# Replacements in a nanobody against a bacterial carrier domain-containing protein

The target is a carrier domain-containing protein from bacteria.

Target sequence: MERTEILSIMNAIMAKKGRAEITDESQATRDVNFRSLDFSEAALRIEMKIDRELTFDAASMRKIETVKDVLDFFEEATKPA

Starting nanobody, numbered sequentially rather than by an antibody scheme: EVQLVESGGGLVQPGGSLTLSCAASGSTSSIEVTAWYRQAPGKKRELVAGIFILGTTLYMDSVKGRFTISRDNAKNSVYLQMNSLRAEDTAVYYCAAGVWNIGLLPEEFDYWGQGTLVTVSS

A model of the two together, with the target as the first chain:
């Protein structure tokens, strides 16, 4: 899944919750109000769209601090096998 | 604010099982992720397992297939079922909870319990 599509999914969640659009990948997820619940919801929406479950690897997830890290995680997780 | 209390630690033989509990009280409706960490003497605190409020779970490779994290929303509690225990599982186990911590970084959790000791010894 392309990074622009992943960001669009994240921003659809933000808009639904009345939060400002995420425009700067370098910001910490906390600083743009992207919460653990929003990450989980994004994962579910992505799974529905690609029609498969994502595998969550603890080592990969421990790197996530910024919006860029979330985009990198989902881009890698959605690559064809 | 949230208070977390761990329980269920103890002495167990190798190959044995224990269930740890993390009971949350206070403003628990704001908890969106809970994780278990452990710290053996002289070692860094390390992630064991995490659970997000919508049900996604993750495990470190060293415990995958042996440990199961679960949540009971009615009891505001998270559990760690530990099976096939080994001597290297000996540590103080801590639960942590928060809203913002996607990467399960220990410094990003808002709330910590006091810990429960697990000793695996013959």
């Amino acid at each position: 899944m392309e990074r622009t599509e992943i960001l669009s999914i994240m921003n659809a969640i933000m808009a639904k919750k009345g939060r400002a659009e995420i425009t700067d990948e370098s910001q910490a997820t906390r600083d743009v109000n992207f919460r653990s619940l929003d990450f989980s919801e994004a994962a579910l929406r992505i799974e529905m769209k690609i029609d498969r479950e994502l595998t969550f690897d603890a080592a990969s997830m421990r790197k996530i601090e910024t919006v860029k890290d979330v985009l990198d995680f989902f881009e890698e997780a959605t690559k064809p096998a | 604010e949230v208070q977390l209390v761990e329980s269920g630690g103890g002495l167990v033989q190798p190959g044995g099982s224990l269930t740890l509990s993390c009971a949350a009280s206070g403003s628990t409706s704001s908890i969106e992720v809970t994780a278990w960490y452990r710290q053996a003497p002289g070692k860094k605190r390390e992630l064991v397992a995490g659970i997000f409020i919508l049900g996604t779970t993750l495990y470190m490779d060293s415990v995958k297939g042996r440990f199961t994290i679960s949540r009971d929303n009615a009891k505001n509690s998270v559990y760690l079922q530990m099976n096939s225990l080994r001597a290297e599982d000996t540590a103080v186990y801590y639960c942590a909870a928060g809203v913002w911590n996607i990467g399960l970084l220990p410094e990003e959790f808002d709330y910590w319990g006091q810990g429960t000791l697990v000793t695996v010894s013959s």

All structures and effects described here are computed, not measured in an experiment.

## G103S and L105R

Our model estimates that G103S and L105R, both in CDR3, together boost binding greatly over the starting design. The binder's Gly103 only grazes the target, whereas Ser103 rests against target Arg62. Leu105 lies against target Glu65, a hydrocarbon next to a carboxylate. Arg105 makes a salt bridge there and also hydrogen-bonds to the backbone of target Arg62 and Ile64.

Arginine looks the better chemical match, although this candidate cannot separate the two contributions. Both replacements are carried forward into the template, the best design so far, on which each new candidate is built.

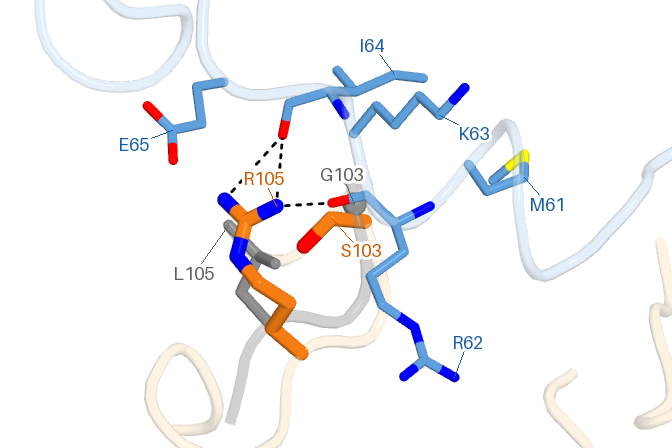
G103S and L105R beside target Met61 to Glu65, with old side chains in gray, new ones in orange and target residues in blue. Throughout, dashed lines are the polar contacts of just the one model drawn; the text counts only contacts that most of the models share.

## N101D and I102L

N101D with I102L appears, in the prediction, to impair binding severely. In the template's CDR3, the backbone of Asn101 hydrogen-bonds to target Ser36, and Ile102 nestles among target Thr29, Phe34, Arg35, Phe39 and Ile64. The candidate cannot be placed reliably on the target, so there are no new contacts to read. The added charge, the altered branching or both could be responsible.

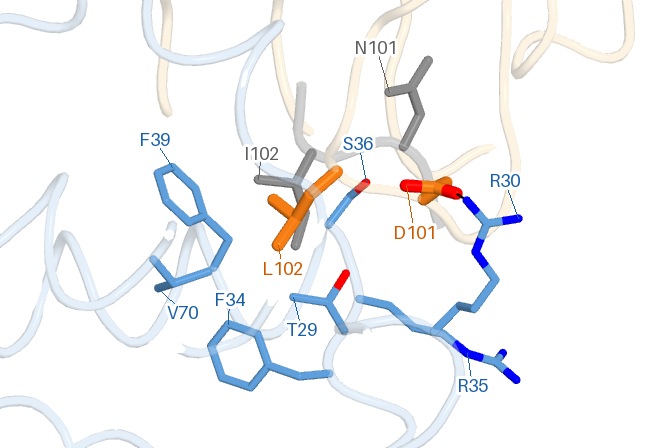
N101D and I102L with target Thr29, Phe34, Arg35, Ser36 and Phe39.

## W100D

With W100D, the modelled interface is likely much poorer than the template's. Trp100 in CDR3 spreads across target Arg30, Asn33 and Arg35. Of these, Asp100 touches only Arg35, though its backbone gains hydrogen bonds to target Ser36. Among other shifts, the binder's Glu32 loses its salt bridge to target Arg35. An acid might seem a natural partner for two arginines, but this surface seems to prefer a broad ring.

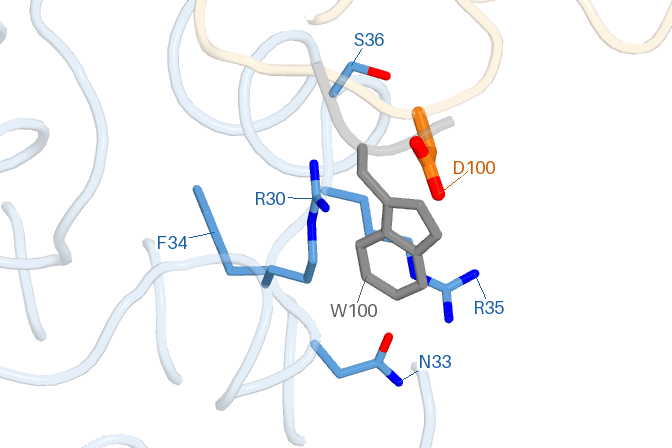
W100D beside target Arg30, Asn33, Arg35 and Ser36.

## T56S

With T56S, the binder is predicted to hold the target less firmly. Threonine and serine at this CDR2 position both touch target Phe56. Elsewhere, the binder's Phe52 gains contact with that ring, and its Arg105 loses the hydrogen bond to target Ile64. Threonine's extra methyl group may cover the aromatic surface better or help steady the loop.

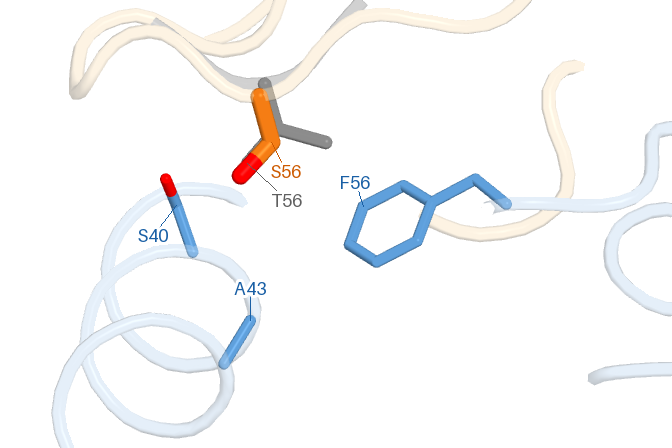
T56S with target Ser40, Ala43 and Phe56.

## I102L

For I102L alone, predicted binding is far lower. No dependable bound arrangement emerges, so this replacement is enough to do the damage without N101D. Leucine is as large and about as hydrophobic as isoleucine, but it branches one carbon farther from the backbone. The pocket lined by target Phe34, Phe39 and Ile64 probably selects for shape, or the loop may need a β-branched residue to hold its conformation.

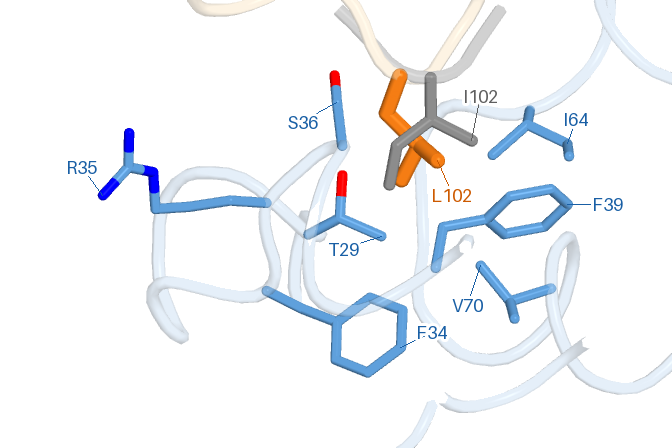
I102L among target Thr29, Phe34, Arg35, Phe39 and Ile64.

## V99W

The computed affinity conferred by V99W trails that of the template. Like valine, tryptophan at this CDR3 position leans on target Arg35 and bonds to target Ser36 through its backbone. The large ring finds no new partner, and the binder's Arg105 loses its bond to target Ile64. The local contacts do not explain the decline, though the bulk may nudge the loop.

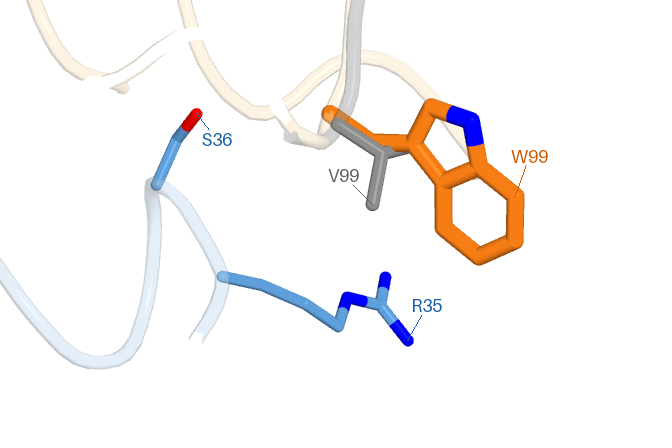
V99W next to target Arg35 and Ser36.

## E32A and V33Y

Our model estimates that E32A and V33Y, both in CDR1, sharply diminish binding. The binder's Glu32 forms a salt bridge with target Arg35 and a hydrogen bond to the backbone of target Leu37. Alanine stays against the target but can make neither. Val33 sits against target Ser36, which the larger Tyr33 hardly reaches.

A few contacts appear elsewhere, but the binder's Phe52 leaves target Ser36 and Phe39, and its Leu54 leaves target Leu37. This suggests a lost polar anchor and disturbed CDR2 packing, with each replacement's share unknown.

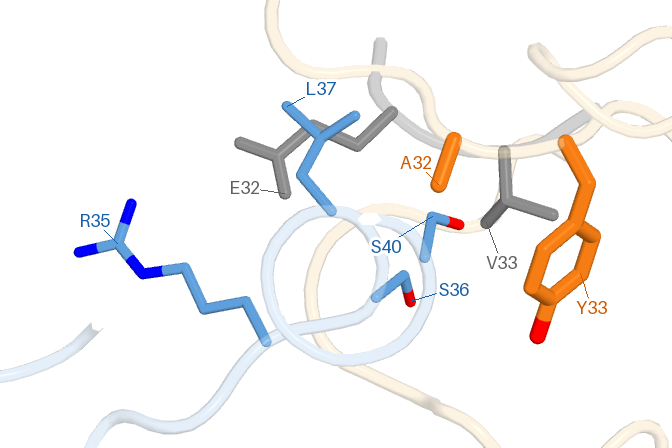
E32A and V33Y with target Arg35, Ser36, Leu37 and Ser40.

## E32D and L58F

E32D with L58F appears to weaken modelled binding badly. In the template, Leu58 of CDR2 meets target Phe56, Ala58 and Met61, while Glu32 reaches target Arg35. The candidate has no trustworthy placement. Aspartate keeps the charge with less reach, and phenylalanine could crowd the hydrophobic patch, but this pair cannot tell us which matters.

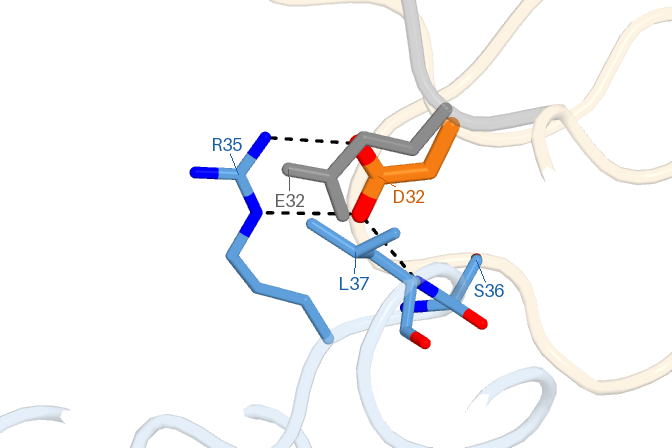
E32D beside target Arg35, Ser36 and Leu37.

## F52A and I102M

The computed interface for F52A with I102M is likely far worse than the template's. The binder's Phe52, in CDR2, covers target Ser36, Phe39 and Met61, and its Ile102 also meets target Phe39. Alanine removes the ring, while methionine puts a flexible chain in place of a branched one. The model finds no convincing complex, plausibly because two parts of one hydrophobic cluster change at once.

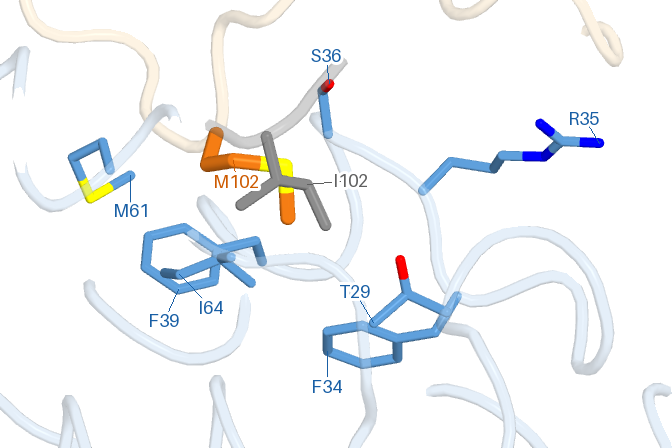
I102M among target Thr29, Phe34, Phe39, Met61 and Ile64.

## E32W and W100Y

With E32W and W100Y, the binder is expected to grip the target much less firmly. Both original side chains touch target Arg35. Tryptophan at 32 would add bulk and remove the charge that pairs with that arginine, and tyrosine at 100 would offer it a smaller ring. This is inference from the template, since the candidate's position on the target is uncertain.

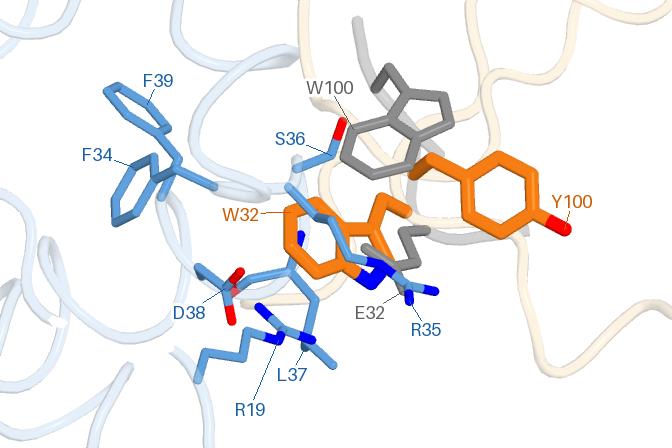
E32W and W100Y laid onto the template's pose, near target Phe34 to Phe39.

## E32D and R105S

For E32D with R105S, computed binding is lower. The binder's Asp32 keeps both the salt bridge to target Arg35 and the bond to the backbone of target Leu37. Ser105 makes no lasting contact, so the links to target Arg62, Ile64 and Glu65 disappear. A new salt bridge between binder Glu108 and target Arg30 apparently does not compensate.

The contacts point toward the missing arginine, without clearing the shorter acid. Because Asp32 can be accommodated here, they also cast suspicion on L58F in the earlier pair.

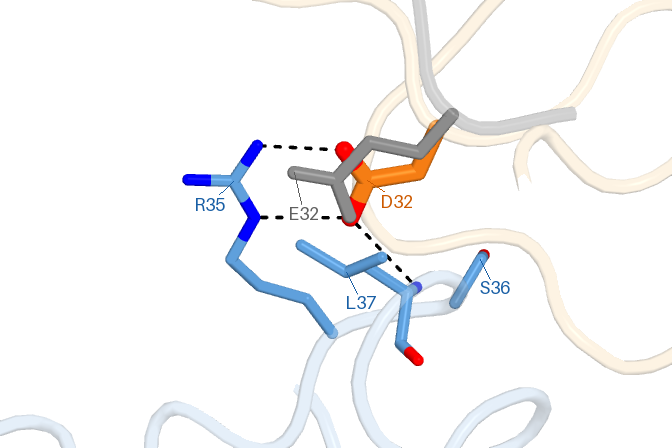
E32D with target Arg35, Ser36 and Leu37.

## I53L and L54D

The predicted affinity conferred by I53L and L54D, both in CDR2, falls far short of the template's. The binder's Ile53 only brushes target Leu37, but its Leu54 lies along a target helix, touching Leu37, Ser40, Glu41 and Leu44. No reliable complex is obtained. Aspartate is the likelier cause, since it would put a negative charge beside two leucines and a glutamate, although I53L may contribute.

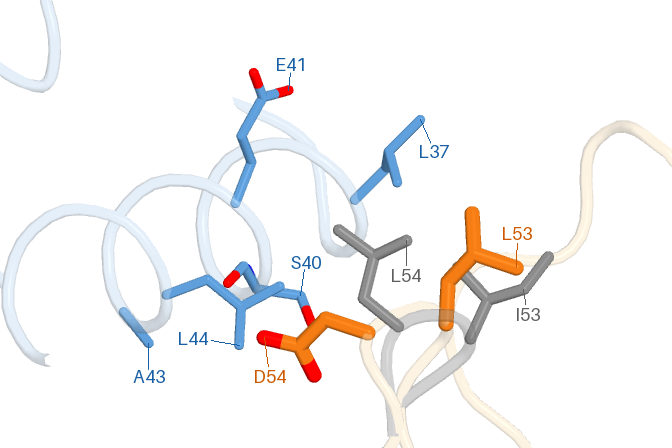
I53L and L54D laid onto the template's pose, beside target Leu37, Ser40, Glu41 and Leu44.

## N101V

Our model estimates that N101V diminishes binding greatly. The hydrogen bond to target Ser36 survives, as it comes from the binder's backbone. Elsewhere, binder Glu32 gains a bond to target Ser36, and binder Arg105 loses one to target Ile64. These modest changes do not explain so large a drop. Asparagine may support a CDR3 conformation that β-branched valine adopts poorly.

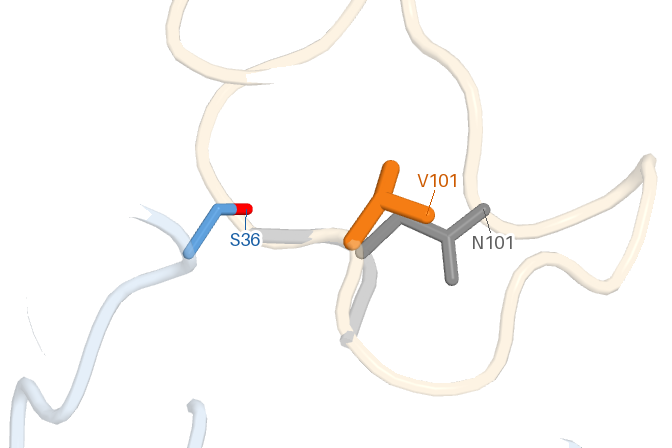
N101V beside target Ser36.

## W100Y and R105S

W100Y with R105S appears to impair predicted binding heavily. The binder's Tyr100 retains tryptophan's partners, target Arg30, Asn33 and Arg35, and adds a hydrogen bond to that asparagine. Ser105 again fails to engage the target. Losing Arg105 is the visible cost, but the drop is larger than when R105S accompanies E32D, so the smaller ring may cost something too.

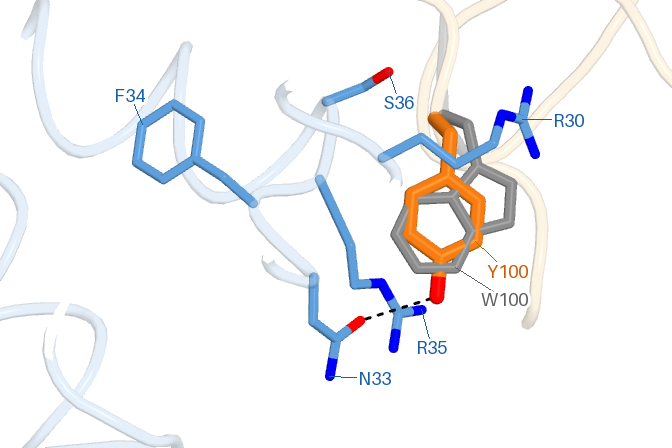
W100Y against target Arg30, Asn33 and Arg35.

## R105L

With R105L, the predicted interface is likely much weaker than the template's. Leucine's side chain can neither pair with target Glu65 nor donate hydrogen bonds to the backbone of target Arg62 and Ile64, and the candidate finds no well-defined placement. It restores the starting residue while keeping Ser103, so it isolates the arginine: Ser103 alone does not sustain the earlier gain.

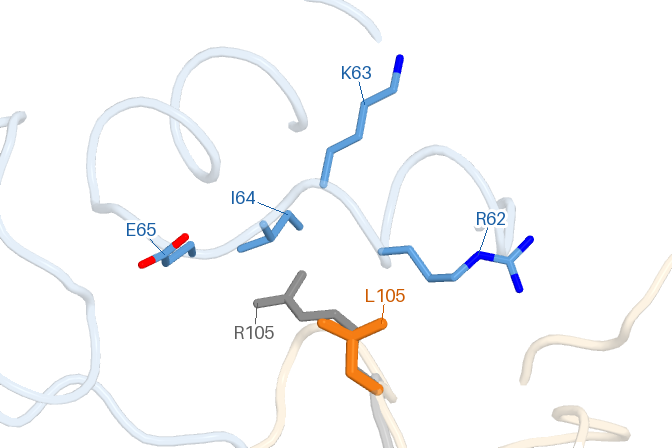
R105L near target Arg62, Lys63, Ile64 and Glu65.

## L58V

With L58V, the binder is predicted to hold the target more firmly. Valine at this CDR2 position touches the same target residues as leucine, namely Phe56, Ala58 and Met61, while the binder's Val99 stops leaning on target Arg35. The contacts therefore do not explain the gain. A compact, β-branched side chain may suit the strand and fit the patch more easily, which would agree with the poor showing of the candidate carrying L58F. This replacement is kept.

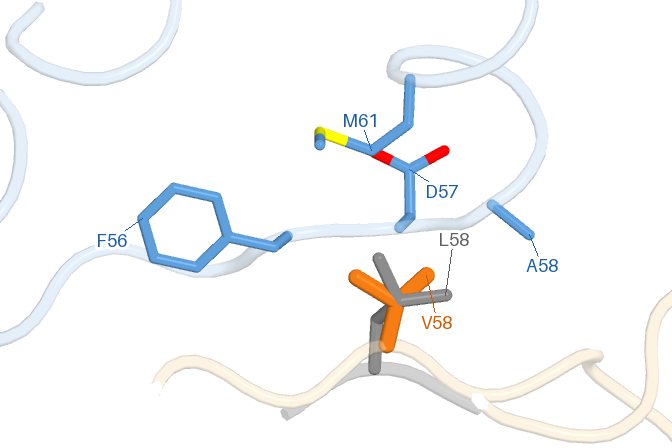
L58V with target Phe56, Asp57, Ala58 and Met61.

## G103S, L105R and L58V together

The best design overall carries these three replacements. Its modelled interface is confident, and it is predicted to bind far better than the starting nanobody.

Final sequence: EVQLVESGGGLVQPGGSLTLSCAASGSTSSIEVTAWYRQAPGKKRELVAGIFILGTTVYMDSVKGRFTISRDNAKNSVYLQMNSLRAEDTAVYYCAAGVWNISLRPEEFDYWGQGTLVTVSS

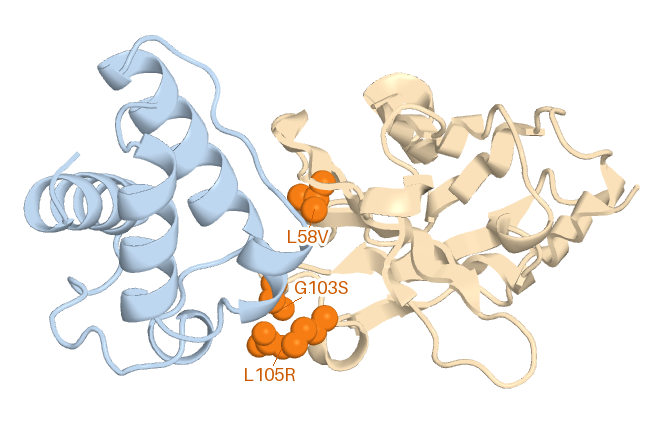
The whole final complex, with the target in pale blue, the binder in pale orange and the side chains from L58V, G103S and L105R as orange spheres.

## What this target wants from a binder

The predictions favor a closely fitted hydrophobic center. The binder's Ile102 and Phe52 meet around target Phe39, and even leucine is a poor substitute at 102. In CDR2, the favored side chains are threonine at 56, a compact valine at 58 against target Phe56, Ala58 and Met61, and probably a nonpolar residue at 54 along the target helix.

Around that center, they favor an acid at binder position 32 for target Arg35, a broad tryptophan at 100, and Val99 and Asn101 where the CDR3 backbone bonds to target Ser36. At 105 they favor arginine. Its hydrogen bonds to the backbone of target Arg62 and Ile64 persist in the final model, whereas the salt bridge to target Glu65 is not evident there.

The predictions argue against shrinking Trp100 to an acid, removing Arg105, adding bulk at 99 or putting valine at 101. Less certainly, because the evidence comes from paired replacements, they also disfavor losing the acid at 32 or the ring at 52, a negative charge at 54, and large aromatics at 33 or 58.